Interface mutations in a minibinder against a DUF4178 domain-containing protein

The starting design is a 73-residue, three-helix minibinder modelled against a DUF4178 domain-containing protein from a Gemmatimonadota bacterium. All structures and binding changes described here are computed predictions, not experimental observations.

Target sequence: MPEAPQWARVRGEVNCHVRRGAWYEVLRLTPEDAVLEVNRQPVRLERASLEIVPRRPERWSVVDRPRDSVDMPMSWGSRYVVCPRCCHRQSLSGQPAQLPCAMCGGVFAIAWDDHP

Starting binder sequence: GVMTIEELEKRVKKLKKEIEKFKEEYRRLKREGKEKEAEEVLKRLIKFMREKVVDYDDAKFIKEGFLEEVKNQ

A model of the two together, with the target as the first chain:
């Protein structure tokens, strides 16, 4: 049987120009590298830069305002969330337990205890 | 083929440069009082970013930050 795909997110301390907080399907994995499906573009990243899990995540990633985010809208405050299904980024009010995605319509819990 | 992080970085830099060119042209036209031309440049920037933005971590924020700047003028 084919194995279920693994999923990867860039670790929060690493800037790889790939969307921080987003979970991408792992297309290929070696001891040193992973190839991720980033919006239909295979991208090779160092395995050490990634958090890899065996099943598709179903919770929003919470991303703290990046230090280099001079262009981030001030109306978004100190953090935002990233949809586990479609990678859409959304601003956030308060600390809700779950949130619908404005892009794909899915409703997911928020991973308040799991920062990238 | 498979894109390396170095190739992705180059693509992101080119995209940022294109966005800055649109922003500079918009600002120049606004200073010159050419409101209609400035609005057309803004429309072209929004279209350009809609077509290119999805791939890159900071490109969306560059767009949203500039749109807030425009809204507050």
């Amino acid at each position: 049987m084919p194995e279920a795909p693994q999923w990867a997110r860039v670790r929060g301390e690493v800037n790889c120009h790939v969307r921080r907080g987003a979970w991408y399907e792992v297309l290929r994995l070696t001891p040193e590298d992973a190839v991720l499906e980033v919006n239909r573009q295979p991208v090779r990243l160092e395995r050490a830069s990634l958090e890899i899990v065996p099943r598709r995540p179903e919770r929003w990633s919470v991303v703290d305002r990046p230090r280099d985010s001079v262009d981030m809208p001030m109306s978004w405050g100190s953090r935002y969330v990233v949809c586990p299904r479609c990678c859409h980024r959304q601003s956030l009010s308060g600390q809700p337990a779950q949130l619908p995605c404005a892009m794909c319509g899915g409703v997911f819990a928020i991973a308040w205890d799991d920062h990238p | 083929g498979v894109m390396t992080i170095e190739e992705l970085e180059k693509r992101v830099k080119k995209l940022k440069k294109e966005i800055e060119k649109f922003k500079e042209e918009y600002r120049r036209l606004k200073r010159e009082g050419k409101e209609k031309e400035a609005e057309e440049v803004l429309k072209r920037l929004i279209k350009f970013m809609r077509e290119k933005v999805v791939d890159y971590d900071d490109a969306k924020f560059i767009k949203e930050g500039f749109l807030e700047e425009v809204k507050n003028q």

The binder's N-terminus runs alongside the target strand from Gln41 to Arg44, and its first helix rests on target Cys16 and His17. The end of the second helix and the following loop meet target Arg19 and Asn39. The third helix lies across target Arg89 and a surface formed by Asp71, Met72, Pro73, Trp76 and Tyr80. Each trial mutates the reference, meaning the best design so far, which is initially this one.

Trial 1 is D57E/F61R. Binder Asp57 forms a salt bridge with target Arg89, while Phe61 lies against target Asp71, Met72, Pro73, Trp76, Tyr80 and Arg89. The predicted binding outlook is negative. The variant cannot be placed reliably on the target, so its contacts are unknown, but arginine plausibly suits a largely nonpolar patch beside Arg89 poorly.

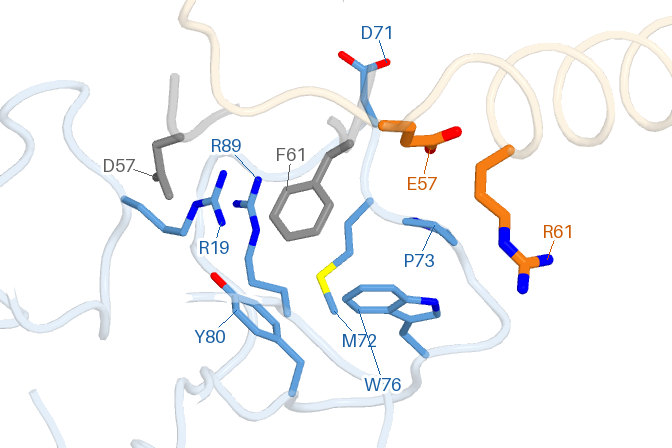
F61R and D57E overlaid on the reference pose near target Arg19, Trp76 and Arg89, with old side chains in gray, new ones in orange and target residues in blue. These views use one predicted model apiece and draw its polar contacts as dashes; a bond that most other predictions lack is treated as absent in the text.

Trial 2 is T4Q/R11S/V54S/E68I. Binder Thr4 and Arg11 graze the target strand, Val54 touches target Arg19 and Asn39, and Glu68 hydrogen-bonds to target Ser75. Predicted binding is severely impaired. No dependable complex emerges. Isoleucine cannot make the side-chain bond to Ser75, which may be one of several costs.

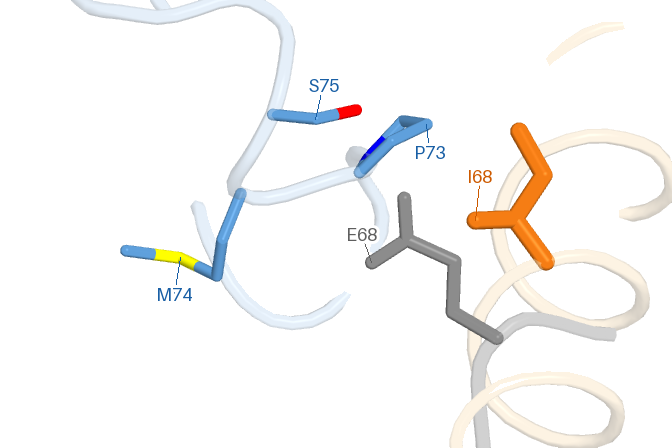
E68I beside target Pro73, Met74 and Ser75.

Trial 3 combines G1F/M3T/L8R. Binder Gly1 bonds through its backbone to target Gln41, Met3 pairs with the backbone of target Pro42 and Arg44, and Leu8 touches target His17. In terms of predicted binding, this is a large step backward from the reference. The binding mode is uncertain, though changing two of the first three residues could disturb the strand pairing.

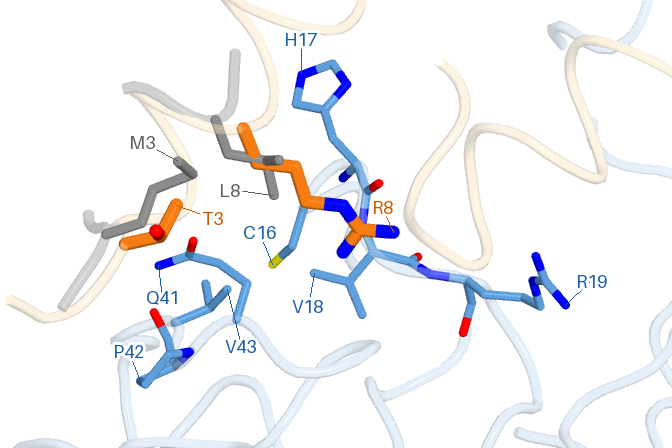
M3T and L8R overlaid on the reference pose near target His17, Gln41, Pro42 and Val43.

Trial 4 introduces V2Y/E9L/F61V/E64F. Binder Val2 nestles among target Val35, Pro42, Val43 and Arg44, Glu9 meets target His17, and Phe61 and Glu64 share target Pro73. With these mutations, the binder is expected to underperform the reference by a wide margin. Its position is unresolved. Valine probably covers too little of the surface under Phe61, although the other changes may contribute.

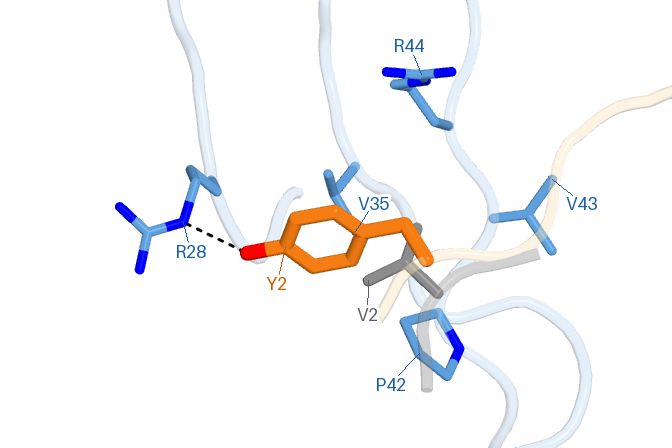
V2Y among target Arg28, Val35, Pro42 and Arg44.

Trial 5 is M3G/I62L. Besides pairing with the strand, binder Met3 leans on target Gln41, and Ile62 contacts target Asp71. The computed binding outlook is strongly negative, with no trustworthy placement. Glycine can still form backbone hydrogen bonds, but its flexibility and lack of a side chain may loosen the pairing. The effect of Leu62 cannot be separated.

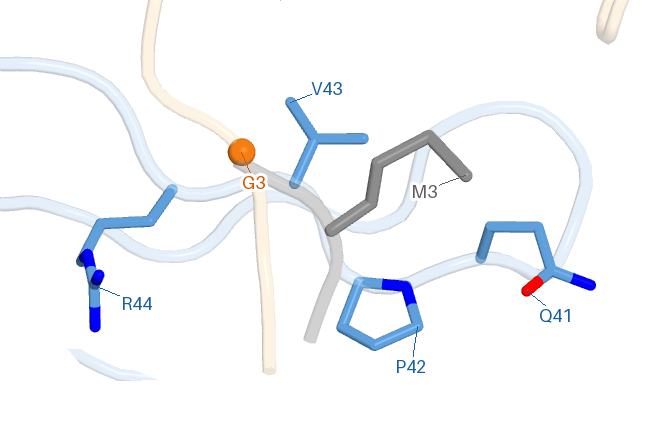
M3G along the target strand from Gln41 to Arg44.

Trial 6, F61L/E68K, replaces the binder's ring against target Trp76 and Tyr80 and its hydrogen-bond partner for target Ser75. Modelled binding is impaired, and the new contacts cannot be assigned. Leucine stays hydrophobic but lacks a flat aromatic face, and lysine cannot accept a hydrogen bond as glutamate does. Either could matter.

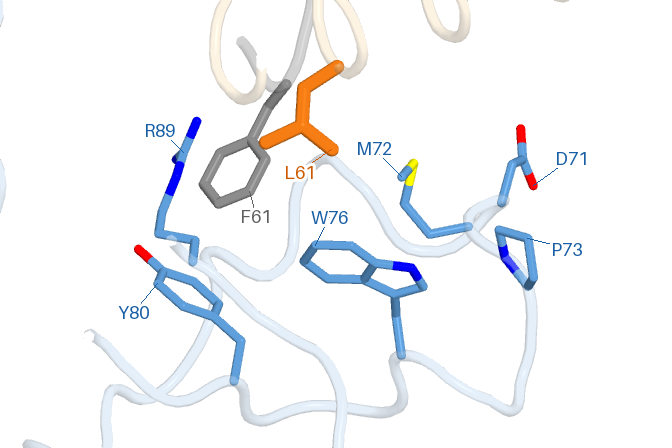
F61L facing target Met72, Pro73, Trp76 and Tyr80.

Trial 7 is V2I/M3F/D57V/I62V. Binder Val2 and Met3 line the target strand, Asp57 touches target His17, Arg19 and Arg89, and Ile62 meets target Asp71. For predicted binding, the set is a major step back. No clear arrangement is found, but removing the negative charge between two target arginines is a plausible liability.

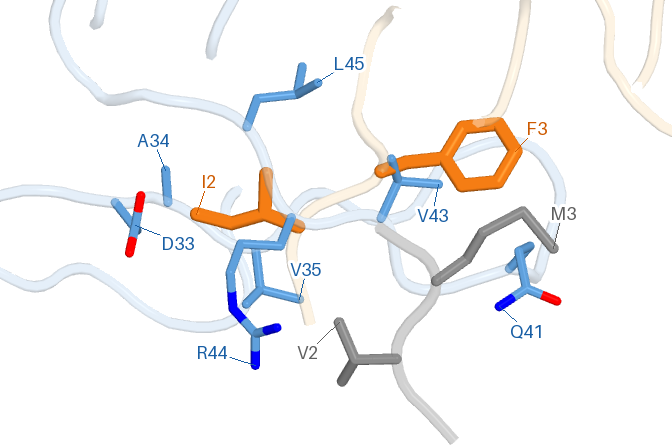
V2I and M3F overlaid on the reference pose near target Val35, Gln41, Val43 and Arg44.

Trial 8 pairs R11T/F61P. Binder Arg11 only brushes target Gln41, whereas Phe61 covers the patch around target Trp76. As long as this pair is included, the binder is predicted to trail the reference. The complex is poorly defined. Proline removes the ring and may also distort the third helix.

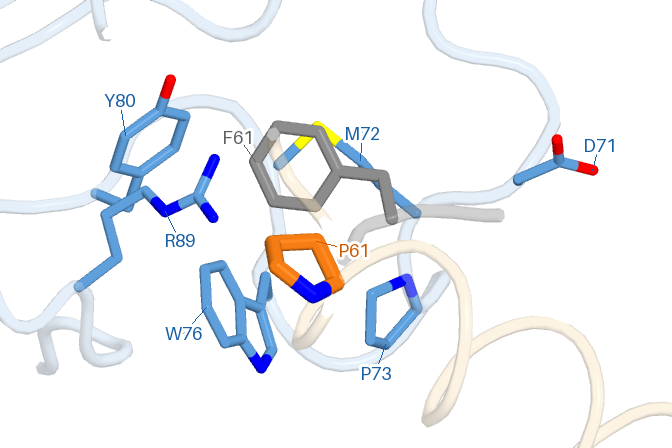
F61P near target Met72, Trp76, Tyr80 and Arg89.

Trial 9 is V2Y/R11T/F61Y, at binder positions facing target Val35, Gln41 and Trp76, respectively. The predicted outlook for binding is unfavorable, and no reliable contacts can be read. Tyrosine may be too bulky at position 2, or its hydroxyl may be hard to accommodate at position 61.

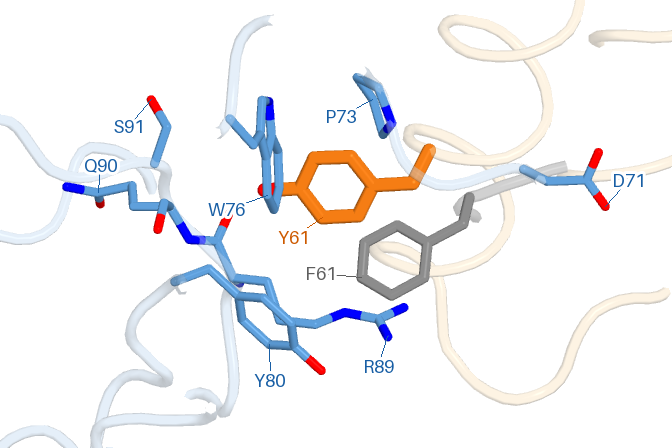
F61Y overlaid on the reference pose near target Trp76, Tyr80, Arg89 and Gln90.

Trial 10 introduces M3T/E9H/D57M/E64I. Binder Met3 pairs with the target strand, while Glu9, Asp57 and Glu64 contact target His17, Arg89 and Pro73, respectively. Binding to the target is predicted to weaken. The variant has no settled placement. Methionine at position 57 cannot keep the salt bridge, which may explain part of the decline.

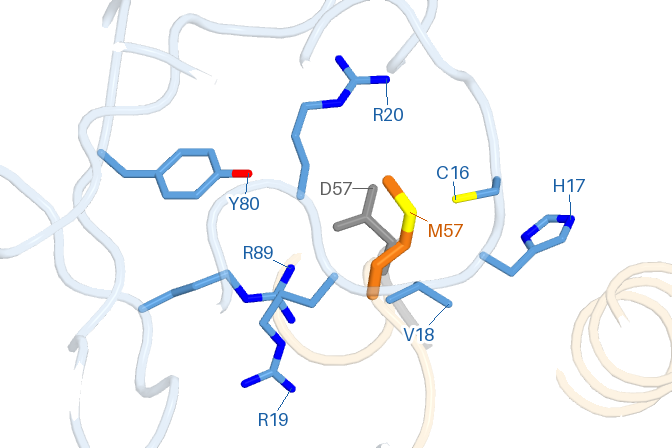
D57M near target His17, Arg19, Arg20 and Arg89.

Trial 11 is V54A/F61Y. Binder Val54 rests on target Asn39 and bonds through its backbone to target Arg19, and Phe61 sits against target Trp76 and Tyr80. In modelled binding, this is a step backward. The geometry is uncertain. A second setback with Tyr61 suggests that even an added hydroxyl is unwelcome, although alanine may also lose packing on Asn39.

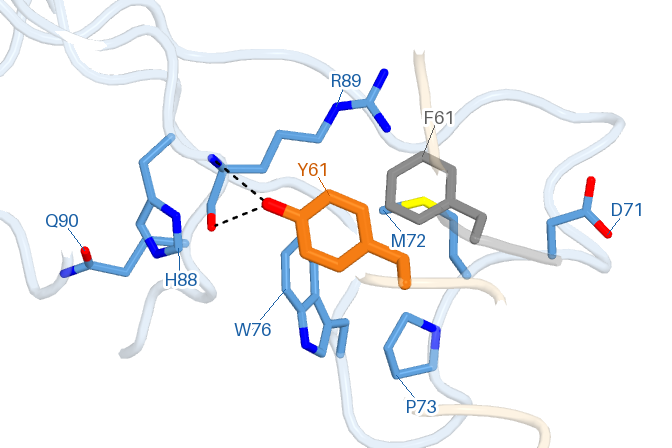
F61Y beside target Met72, Pro73, Trp76 and Arg89.

Trial 12 combines K23L/Y56I/D57L/E68F. Binder Lys23 scarcely reaches target Asp71, Tyr56 has no lasting target contact, and Asp57 and Glu68 bond to target Arg89 and Ser75. With this set, the binder is expected to fall far short of the reference. No credible complex results, perhaps because two carboxylates with polar partners become hydrophobic groups.

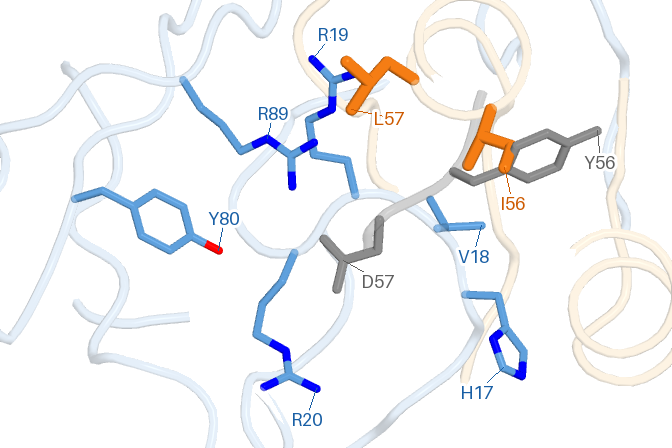
D57L and Y56I overlaid on the reference pose near target Arg19, Arg20 and Arg89.

Trial 13 is V2E/D55F/F61L/E68K. Binder Val2 lies on the target strand, Asp55 hydrogen-bonds to target Asn39, and Phe61 and Glu68 both touch target Pro73. The computed binding outlook is negative, and the interface cannot be resolved. The set includes F61L/E68K, already unfavorable in trial 6, so it says little about the other two mutations.

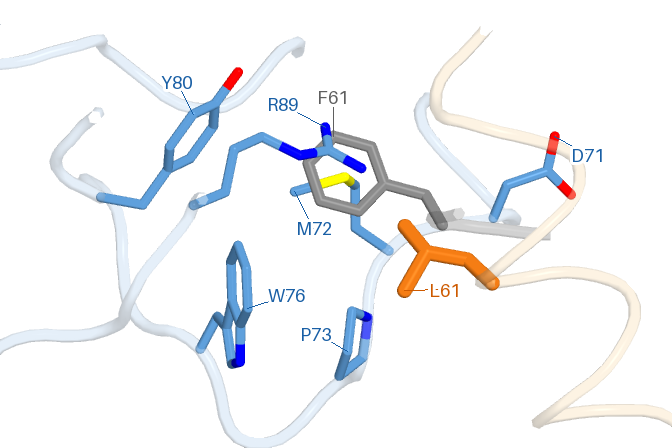
F61L among target Asp71, Met72, Trp76 and Arg89.

Trial 14 introduces V2M/M3Y/I5L/D57N. Binder Val2 and Met3 follow the target strand, Ile5 touches target Cys16 and Leu45, and Asp57 pairs with target Arg89. Predicted binding is greatly impaired, so the starting design remains the reference. Placement is again unreliable. Asparagine keeps the shape of aspartate without its charge, a possible cost alongside the N-terminal changes.

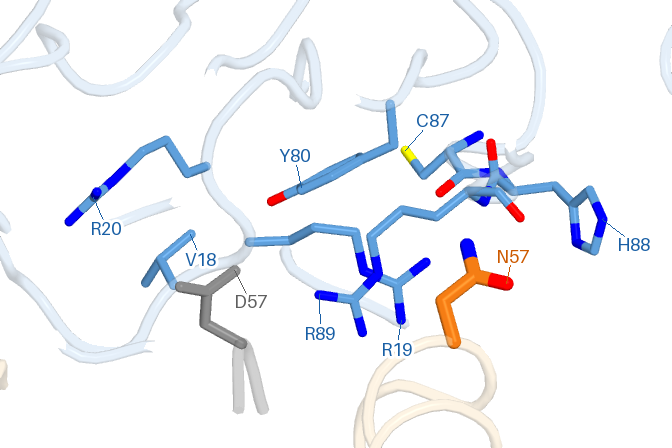
D57N overlaid on the reference pose near target Arg19, Tyr80 and Arg89.

Trial 15 is E9K/K60Y. Binder Glu9 rests on target His17, and Lys60 makes only glancing contact with target Arg89. In terms of predicted binding, the pair is an improvement, and the variant becomes the reference. Lys9 keeps the His17 contact, while Tyr60 now lies against Arg89. Nearby, the binder's Val54 backbone bonds to target Arg89, and Asp55 gains a backbone bond with target Arg19 and contact with target Val38. Binder Phe61 loses contact with target Pro73. Replacing a positive charge beside Arg89 with an aromatic ring is a likely benefit, though it is not tested alone.

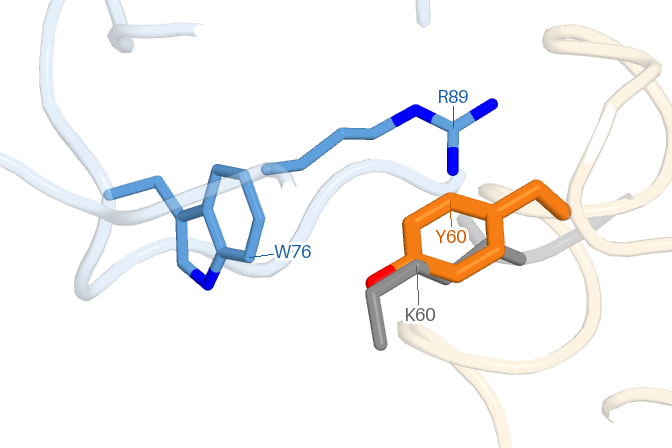
K60Y beside target Trp76 and Arg89.

Trial 16 applies G1E/I5V/L8R. In the current reference, the binder's Gly1 backbone bonds to target Gln41, Ile5 touches target Cys16, and Leu8 touches target Val43. With these mutations, the binder is predicted to outbind the reference, and all three are carried forward. Glu1 and Val5 preserve the earlier contacts. Arg8 extends across target His17, Val18 and Val43 and hydrogen-bonds to the His17 backbone. Binder Asp55 gains a hydrogen bond to target Tyr24 and stops packing against target Asn39. Arginine may help by combining a long aliphatic stem with a hydrogen-bonding tip. L8R also appears in trial 3, suggesting that the loss there arises from its companion mutations or the different background.

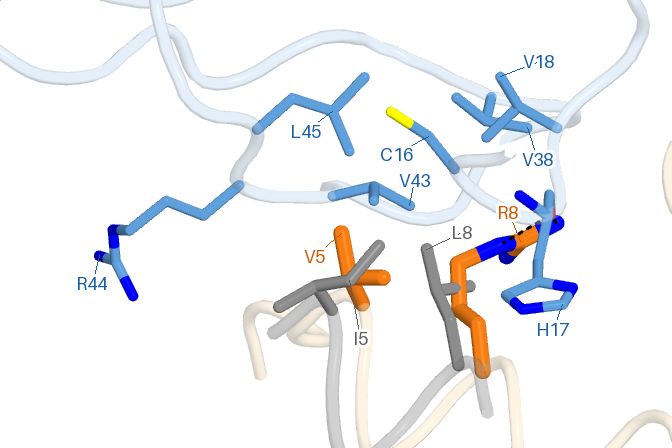
L8R and I5V near target Cys16, His17, Val18 and Val43.

Trial 17 is V2E/V54K/I62A/G65D. Binder Val2 sits among target Val35, Pro42, Val43 and Arg44, and the Val54 backbone bonds to target Arg89. Binder Ile62 touches target Asp71, and Gly65 grazes target Pro73. The predicted binding outlook is positive, and the variant becomes the reference. Glu2 forms salt bridges with target Arg28 and Arg44 while still touching Val35 and Pro42. Lys54 hydrogen-bonds to target Asn39, and its backbone engages target Arg19 as well as Arg89. Ala62 retains the Asp71 contact, and Asp65 stays peripheral. Target Asp71 also gains a salt bridge with binder Lys16 and contact with Phe61, while binder Glu64 leaves target Pro73. The added polar pairings probably contribute together. V2E also occurs in trial 13, where the accompanying mutations may mask any benefit.

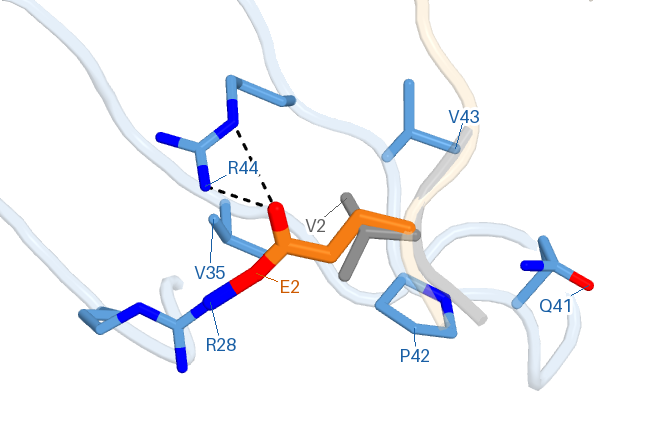
V2E among target Arg28, Val35, Pro42 and Arg44.

The best design overall is that of trial 17, which carries G1E/V2E/I5V/L8R/E9K/V54K/K60Y/I62A/G65D. It is predicted to bind far better than the starting design, and its interface is modelled with confidence.

Final binder sequence: EEMTVEERKKRVKKLKKEIEKFKEEYRRLKREGKEKEAEEVLKRLIKFMREKVKDYDDAYFAKEDFLEEVKNQ

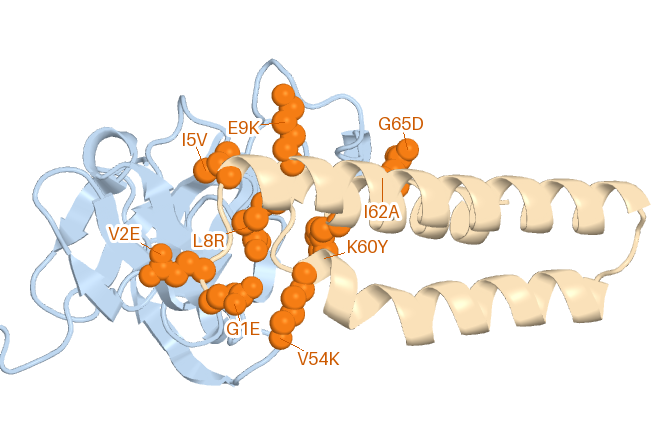
The final complex, with the target in pale blue, the binder in pale orange and side chains that differ from the start as orange spheres.

The predictions favor a binder that keeps Phe61 on the target patch around Met72, Trp76 and Tyr80, Asp57 paired with target Arg89, and Met3 along the target strand. Binder Asp55 supports this core through target Arg19 and Tyr24, and Glu68 through target Ser75. Around it, they favor an acid at position 2 between target Arg28 and Arg44, arginine at 8 reaching the target His17 backbone, lysine at 54 beside target Asn39, and tyrosine at 60 against target Arg89. Smaller side chains are tolerated at binder positions 5 and 62.

The changes to avoid are replacing the binder's Phe61, even with tyrosine or leucine, neutralizing or lengthening Asp57, and substituting Met3 or Glu68. Every variant containing one of these is predicted to bind less well. Because all mutations are tested in groups, these preferences remain inferences about individual positions.